# Tuning an antibody against a Haloprofundus cupin

The target is a cupin domain-containing protein from Haloprofundus: MYSRINLADVDAHEADVADAHVKPVGYHLRPAQMRPNVWTFERGESTPSHYQEQQEELYAVLDGRFEFRIEDETLELVPDDYVVVEPQARRRLTAVESGTVLVVGAPNVKDDGVVLDEE

The starting antibody Fv, with heavy and light chains each numbered sequentially: VH: QVQLVQSGAEVKETGESLNISCKVSGNSFIHYVISWVRQMPGNGLEWMGRILPVDSDTNYRPSFQGHVTISADKSTSTAYLQWRSLKASDTAMYYCARKDTRFSGFGPKNSGLDIWGQGTMVTVSS VL: EIVMTQSPLTLPVTPGAPASISCRSSQSLKSRRLDRRRDWYLQKPGQSPQLLIYLVSKRASGVPDRFSGSGSGTDFTLKISRVEAEDVGVYYCMQNTKISDFGQGTRLEIK

In silico complex, binder last:
Amino acid sequence: MYSRINLADVDAHEADVADAHVKPVGYHLRPAQMRPNVWTFERGESTPSHYQEQQEELYAVLDGRFEFRIEDETLELVPDDYVVVEPQARRRLTAVESGTVLVVGAPNVKDDGVVLDEE
Amino acid sequence: QVQLVQSGAEVKETGESLNISCKVSGNSFIHYVISWVRQMPGNGLEWMGRILPVDSDTNYRPSFQGHVTISADKSTSTAYLQWRSLKASDTAMYYCARKDTRFSGFGPKNSGLDIWGQGTMVTVSS
Amino acid sequence: EIVMTQSPLTLPVTPGAPASISCRSSQSLKSRRLDRRRDWYLQKPGQSPQLLIYLVSKRASGVPDRFSGSGSGTDFTLKISRVEAEDVGVYYCMQNTKISDFGQGTRLEIK
């Protein structure tokens, strides 16, 4: 039928692949077709350059201000900006101001991200 | 089940060229960072360099830059370590090892050198 | 390039006793994410190295829980709660980023 969680009830964890914290809402909601997570960044923190093999990803800025490099393009994102990134597109998200981003990947595929830089 | 199978032992003379290989089983080769590690007789492990086949990004320890070449062939899932001109000091055991670059959620699948080849002994005489 | 310094270099241990090996890096990296790229490896006599610990404290598949890793910044530690005969070999710490570095190794010996 449905599952529900309030973000205030989800613990944040230090991420191992990014300088950021993550609230693993997908772990609590257990959706069948998607992988949602909420990421929090302090100013200057960023993901590595990476791509997804199969997953399309929706990025929604909940708070803060971000620079989002996607291939050869750079976007500036503010709260209520939504971006869909196709699989295979190289991307790197950087917090210009501390903030929070909802990221939803679909289909539900484990181990789908690929790190391209290790710096 | 992933395995790294290296080419056989080599006995060479100084000044000769050499190409040793590391064949990776499985279907995710392009997403493995392949590192080459040297172990001189009686000594510890020494990281030489690495390649990420998906974009051919290649990096070397400065002391090996220009002495060896690391490459990969995606069609055969094989990484290579090559010398243009061997020195006696190149006598050592050489290992290849992989690091998986894939991740899920907030953590990598595995970020260590979790699979190692059996090693290739290279003996260089003058 | 980062110098990884292990201590001690030789570690004789009575069977069943605990063991501890330290590893210090010459500098921290530019981010918390990179600083956590710290591995431990064991090379048993006549064998290829094997991964024990990655990301400071995570045990690789098949590694017994008597092995544990910890640390932060530039100081990292591998502990063995009860040393067994099969644990003999040389232990290496590693900074595992784009340009990687091993420590010089710690030879664990049974007394």
């Amino acid at each position: 039928m449905y599952s529900r969680i309030n973000l205030a009830d989800v613990d944040a964890h230090e991420a191992d692949v990014a300088d950021a914290h993550v609230k693993p809402v997908g772990y609590h909601l257990r959706p069948a077709q998607m992988r949602p997570n909420v990421w929090t960044f302090e100013r200057g923190e960023s993901t590595p350059s990476h791509y997804q093999e199969q997953q399309e990803e929706l990025y929604a800025v909940l708070d803060g201000r971000f620079e989002f490099r996607i291939e050869d393009e750079t976007l500036e994102l503010v709260p209520d900006d939504y971006v869909v990134v196709e699989p295979q597109a190289r991307r790197r998200l950087t917090a210009v101001e501390s903030g929070t981003v909802l990221v939803v990947g679909a289909p539900n595929v484990k181990d789908d991200g690929v790190v391209l830089d290790e710096e | 089940q992933v395995q790294l199978v290296q080419s056989g032992a080599e006995v060479k003379e100084t000044g000769e060229s050499l190409n040793i290989s590391c064949k990776v089983s499985g279907n995710s080769f392009i997403h493995y960072v392949i590192s080459w590690v040297r172990q001189m007789p009686g000594n510890g492990l020494e990281w030489m360099g690495r390649i990420l086949p998906v974009d051919s990004d290649t990096n070397y320890r400065p002391s090996f830059q220009g002495h060896v070449t690391i490459s990969a062939d995606k069609s055969t899932s094989t990484a290579y370590l090559q010398w243009r001109s061997l020195k006696a000091s190149d006598t050592a055991m050489y290992y290849c090892a992989r690091k998986d670059t894939r991740f899920s959620g907030f953590g990598p699948k595995n970020s260590g050198l979790d699979i190692w080849g059996q090693g290739t002994m290279v003996t260089v005489s003058s | 390039e980062i110098v990884m310094t292990q201590s001690p270099l030789t570690l004789p241990v009575t069977p069943g006793a605990p063991a501890s090996i330290s590893c210090r890096s010459s500098q921290s990296l530019k981010s918390r994410r990179l600083d956590r790229r710290r591995d431990w490896y064991l090379q048993k006599p006549g064998q290829s190295p094997q991964l024990l610990i990655y990301l400071v404290s995570k045990r690789a598949s098949g590694v017994p829980d008597r092995f544990s890793g910890s640390g932060s910044g530039t100081d990292f530690t591998l502990k063995i709660s009860r040393v067994e005969a099969e644990d003999v070999g040389v232990y290496y710490c590693m900074q595992n980023t784009k340009i990687s570095d091993f420590g010089q190794g710690t030879r664990l010996e049974i007394k």

All structures and binding outcomes here are computed predictions, not measurements.

## Heavy V54 and the CDR-H3 loop

Does heavy V54L make the binder stick better? Prediction: no, binding is far worse. The parent's valine, in CDR-H2, only grazes target Y51 and L116, and with leucine the complex cannot be modelled reliably. The longer side chain may not fit, though such light contacts leave the cause unclear.

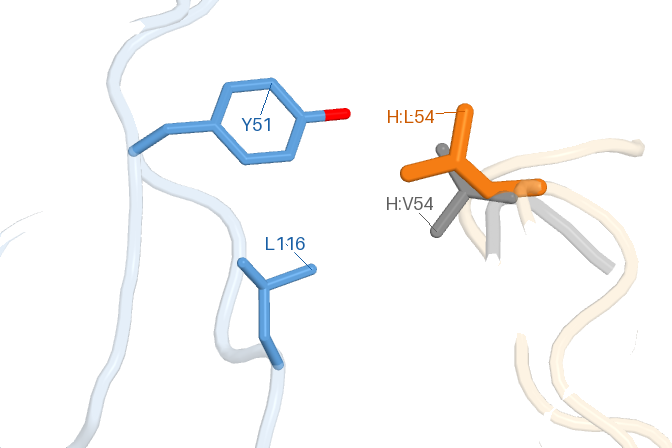
Heavy V54L laid onto the parent's pose near target Y51 and L116, with the old side chain gray, the new one orange and target residues blue. In every panel, a dashed line is a polar contact in that particular model; a bond that most other predictions lack is treated as absent in the text.

Does heavy G107K + heavy K109A + light R36K improve on the parent? Prediction: yes, binding improves, and this becomes the parent. In CDR-L1, light K36 forms a salt bridge with target E14, where arginine paired with D16. Heavy K107 brushes target V17 and Y27, while heavy A109 gives up most of lysine's contact with target D111. Heavy F106 gains packing against target Y27 and W39. No single replacement can take the credit.

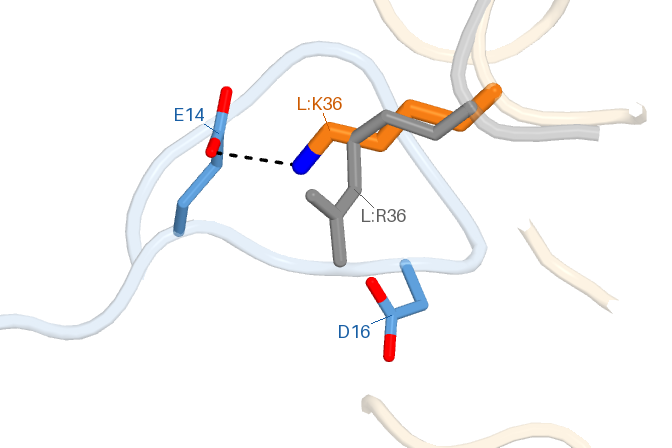
Light R36K with target E14 and D16.

Is heavy G105R + F106M + P108N bad news for binding? Prediction: yes, it suffers badly. Arginine presses against target Y27 and N37, where glycine made little contact. Methionine trades target P24 and Y27 for A15 and V17, and asparagine loosens proline's hold on target D16 and V17. The loop seems to sit less well, but the blame cannot be divided.

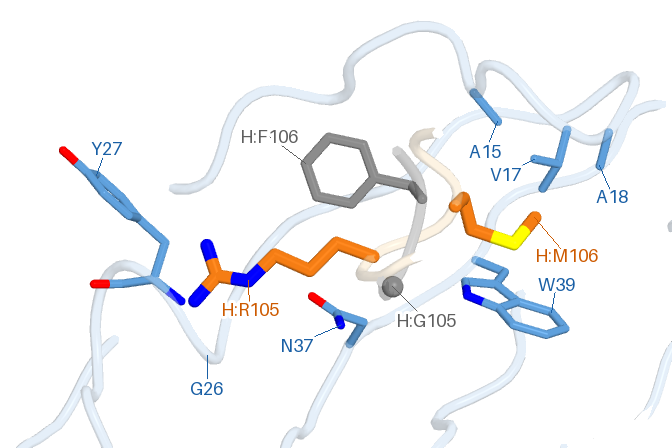
Heavy F106M and G105R with target A15, V17, Y27, N37 and W39.

Should heavy F106T bind worse than the parent? Prediction: yes, worse. Threonine keeps target V22 and W39, reaches A15 and adds a backbone hydrogen bond to V17, but it loses P24 and Y27. A small polar side chain probably covers this greasy patch less well than a ring.

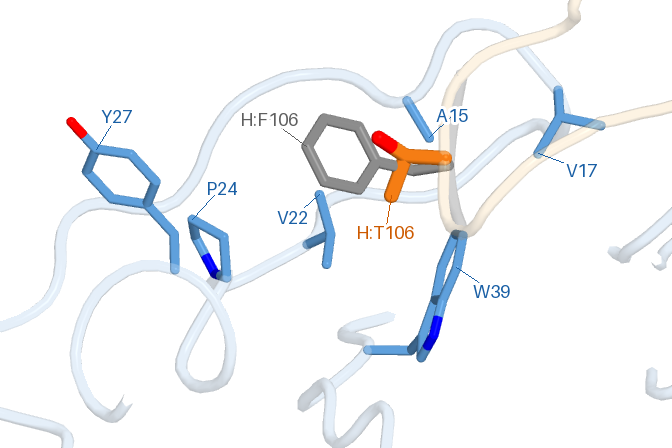
Heavy F106T with target A15, V17, V22, P24, Y27 and W39.

## CDR-H2 and the start of CDR-H3

Does heavy D57V favor or disfavor binding? Prediction: it favors binding, and it is carried forward. The aspartate hardly meets target L116, and valine has no lasting contact at all. Elsewhere, light R33 gains a salt bridge to target D19, while light R32 loses one to target E45. Removing a negative charge may help against this acidic surface, but direct contacts do not explain the gain.

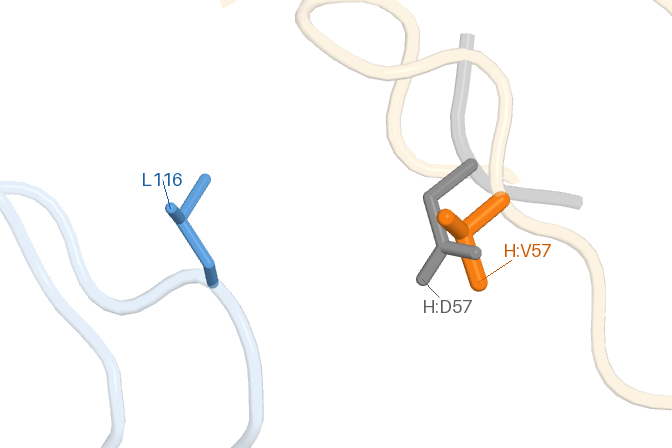
Heavy D57V near target L116.

Is heavy L52R + K99Y + R102A affinity-enhancing, affinity-reducing or neutral? Prediction: strongly affinity-reducing, with no dependable model of the complex. In the parent, heavy L52 rests on target L116, heavy K99 forms a salt bridge with target E118, and heavy R102 lies against target D111. The step puts a charge at a hydrophobic contact and removes positive charges beside acids, any of which could matter.

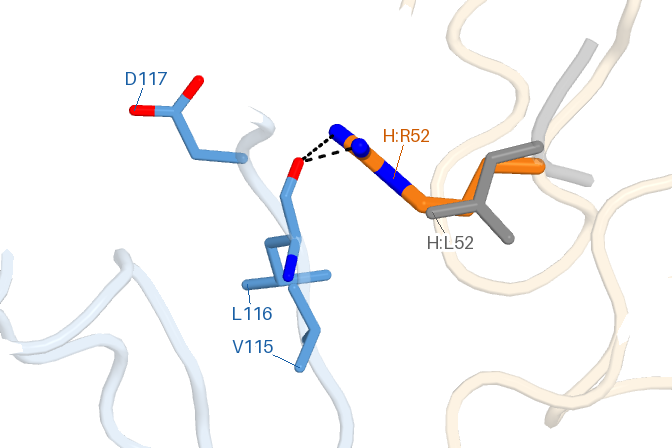
Heavy L52R with target V115, L116 and D117.

## Heavy F103 and S104

Does heavy F103Y tighten the binder's grip? Prediction: no, it weakens binding. Phenylalanine nestles among target V17, H50, G113, V114 and V115, with backbone hydrogen bonds to D112 and G113. Tyrosine keeps all this and adds hydrogen bonds to target H50 and Q52. These may not repay the cost of stripping water from its hydroxyl.

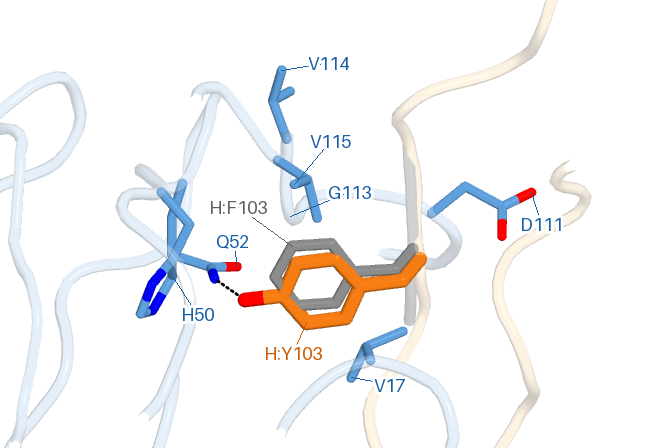
Heavy F103Y with target V17, H50, Q52 and G113 to V115.

Does heavy F103L bind better than the parent? Prediction: no, binding falls sharply, and no trustworthy pose emerges. Leucine is hydrophobic too, but it probably cannot fill the space between target V17, H50 and V115 as a flat ring does.

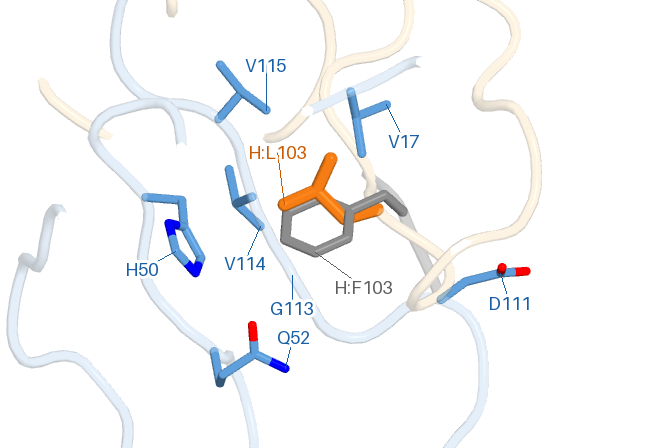
Heavy F103L with target V17, H50 and G113 to V115.

Does heavy S104H hurt binding? Prediction: no, it is about neutral, so the parent stays. Serine hydrogen-bonds to both the side chain and backbone of target D111. Histidine instead bonds to the backbone of target V109 and leans on K110, apparently an even trade.

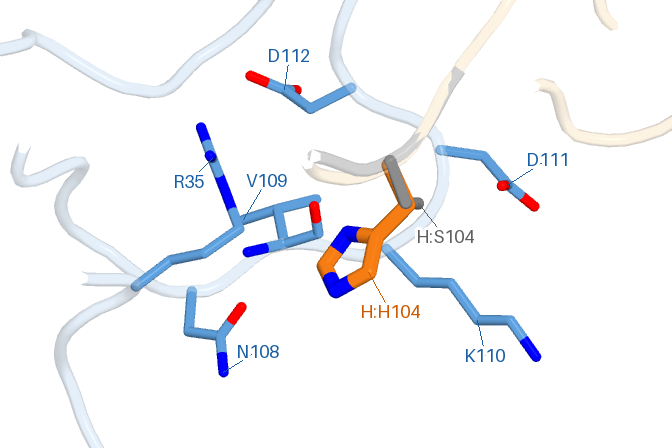
Heavy S104H with target V109, K110 and D111.

## Along CDR-H3

Should heavy P108A bind worse than the parent? Prediction: no, better, and it becomes the parent. Alanine keeps proline's contact with target D16 and adds a backbone hydrogen bond to it, plausibly because it has the amide hydrogen that proline lacks. Heavy F106 also gains target H13 and loses W39, so the loop's overall fit may contribute.

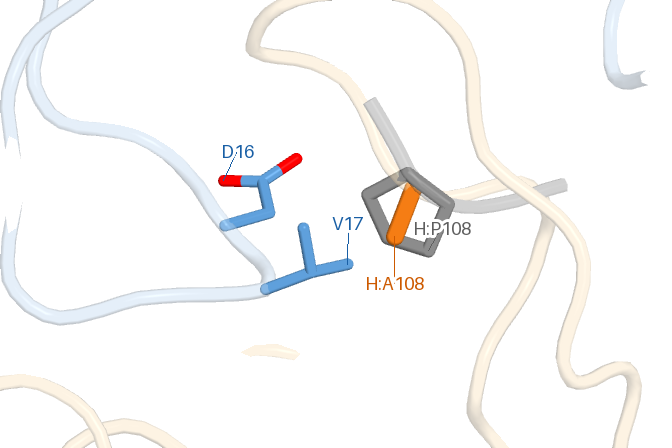
Heavy P108A with target D16 and V17.

Does heavy G105F help or hinder binding? Prediction: it hinders binding greatly. Glycine sits lightly by target V22, N37 and W39, whereas phenylalanine pushes against R35 and N37. Heavy A108 and light R33 both lose packing with target D16, suggesting that the bulky ring displaces the loop.

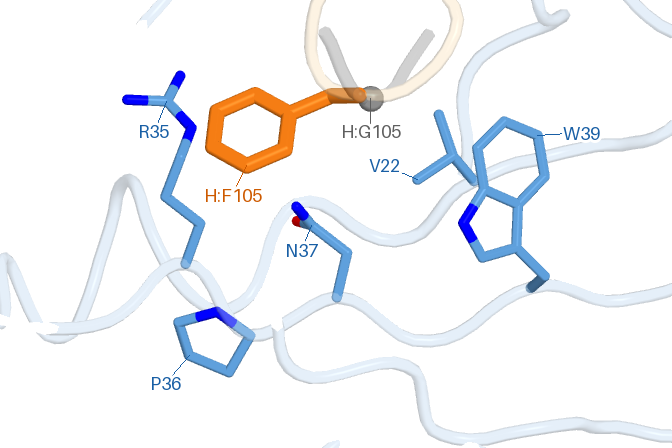
Heavy G105F with target V22, R35, N37 and W39.

How should heavy F103M + heavy S104P + light R33S be classified? Prediction: strongly affinity-reducing, with no credible bound arrangement. The step removes the ring beside target H50, the hydroxyl bonding to target D111 and the arginine paired with target D19. Their separate costs cannot be read from this result.

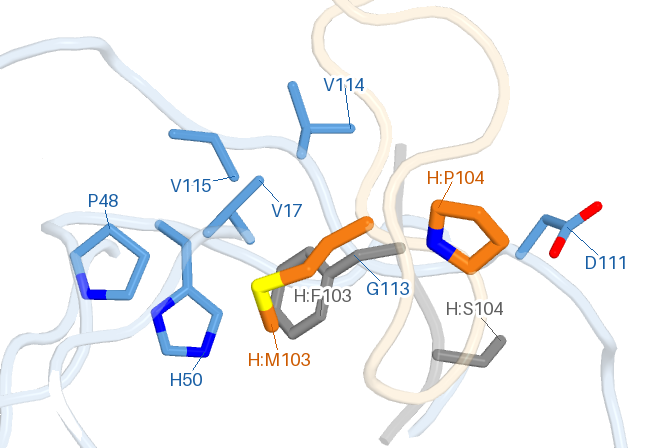
Heavy F103M and S104P with target V17, H50, D111 and V115.

Does heavy G105D + heavy F106L + light T97V strengthen binding? Prediction: no, it stays roughly level, and the parent is kept. Aspartate forms a salt bridge with target R35 and a hydrogen bond with N37. Leucine exchanges target H13, P24 and Y27 for V17, A18 and W39. Light V97, like threonine, only skims target E118 and E119. Gains and losses may cancel, but heavy 105 evidently can hold something other than glycine.

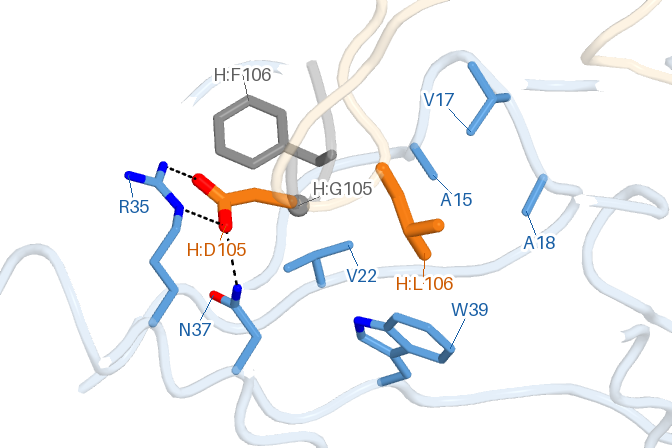
Heavy F106L and G105D with target V17, V22, R35, N37 and W39.

## CDR-L1 and the CDR-H3 tip

Is light K30N an improvement on the parent? Prediction: no, binding is on a par, and the replacement is dropped. Neither lysine nor asparagine holds a lasting contact with the target, which probably explains why the charge here matters little.

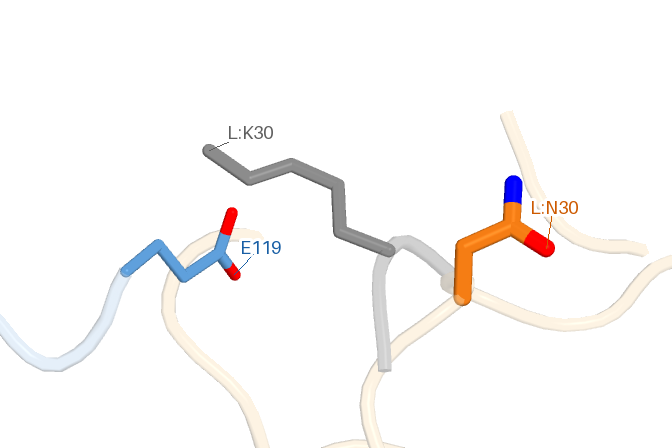
Light K30N near target E119.

Does heavy S104I + light S31M + light R37Q spell trouble for binding? Prediction: yes, a large loss. Isoleucine meets target R35 and K110, and methionine meets target E119, but the parent's hydrogen bonds to target D111 and D19 are gone. Glutamine also loses arginine's bond to the backbone of target D16. Trading polar bonds for greasy contacts with charged residues is a likely cause, though no replacement is isolated.

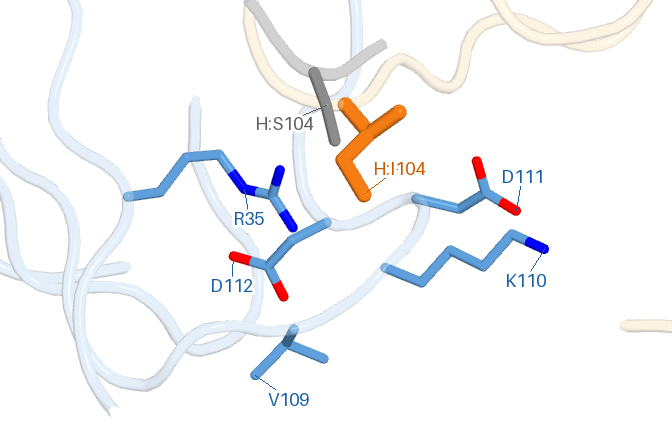
Heavy S104I with target R35, K110 and D111.

Should heavy F103M alone bind worse than the parent? Prediction: yes, far worse. Methionine touches the same target residues, V17, H50, G113 and V115, and keeps the backbone bonds. However, heavy F106 loses target Y27, and light R33 loses target D16 and E118 and comes close to the like charge of target R92. With the leucine result, this suggests that a rigid ring helps position the whole interface.

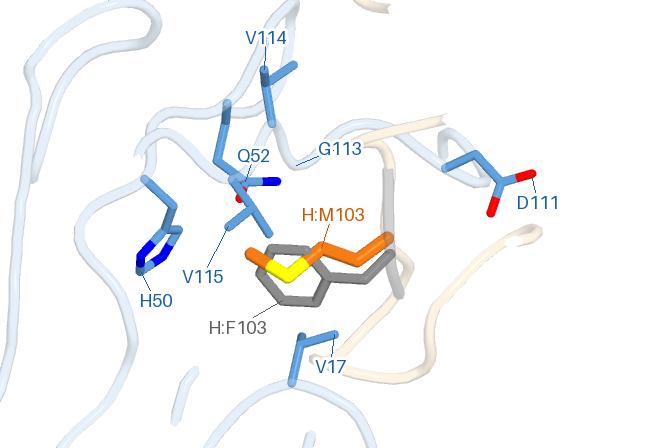
Heavy F103M with target V17, H50, G113 and V115.

## What the target wants

The best design carries heavy D57V + G107K + P108A + K109A and light R36K. It is predicted to bind far better than the starting antibody, with a confidently modelled interface.

Its sequence is: VH: QVQLVQSGAEVKETGESLNISCKVSGNSFIHYVISWVRQMPGNGLEWMGRILPVDSVTNYRPSFQGHVTISADKSTSTAYLQWRSLKASDTAMYYCARKDTRFSGFKAANSGLDIWGQGTMVTVSS VL: EIVMTQSPLTLPVTPGAPASISCRSSQSLKSRRLDKRRDWYLQKPGQSPQLLIYLVSKRASGVPDRFSGSGSGTDFTLKISRVEAEDVGVYYCMQNTKISDFGQGTRLEIK

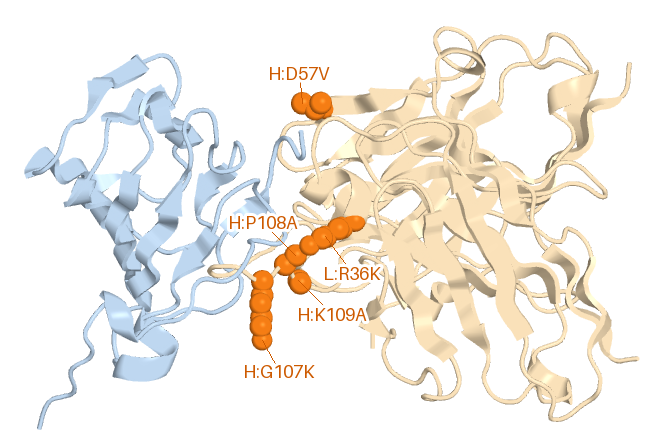
The final complex, with the target pale blue, the binder pale orange and side chains that differ from the start as orange spheres.

The predictions favor a CDR-H3 anchored by phenylalanine at heavy 103, against target V17, H50 and V115. Tyrosine, leucine and methionine all do worse there. Heavy 106 suits a large hydrophobic side chain over target V22, P24 and Y27. Heavy 104 accepts serine or histidine, both hydrogen bonders, and heavy 108 prefers alanine to proline beside target D16. Heavy 105 suits glycine, and tolerates aspartate in one combination.

Around this core, the best model pairs positive side chains with target acids: light R32 and K36 with E14, light K58 with D16, light R33 with D19, light K98 with D117, and heavy R50 and K99 with E118. Most of these pairs are not tested individually. In CDR-H2, heavy L52 and V54 cover target L116 and Y51, and valine is favored over aspartate at heavy 57.

The predictions argue against leucine at heavy 54, threonine at heavy 106, a bulky ring at heavy 105, and removing several polar contacts at once.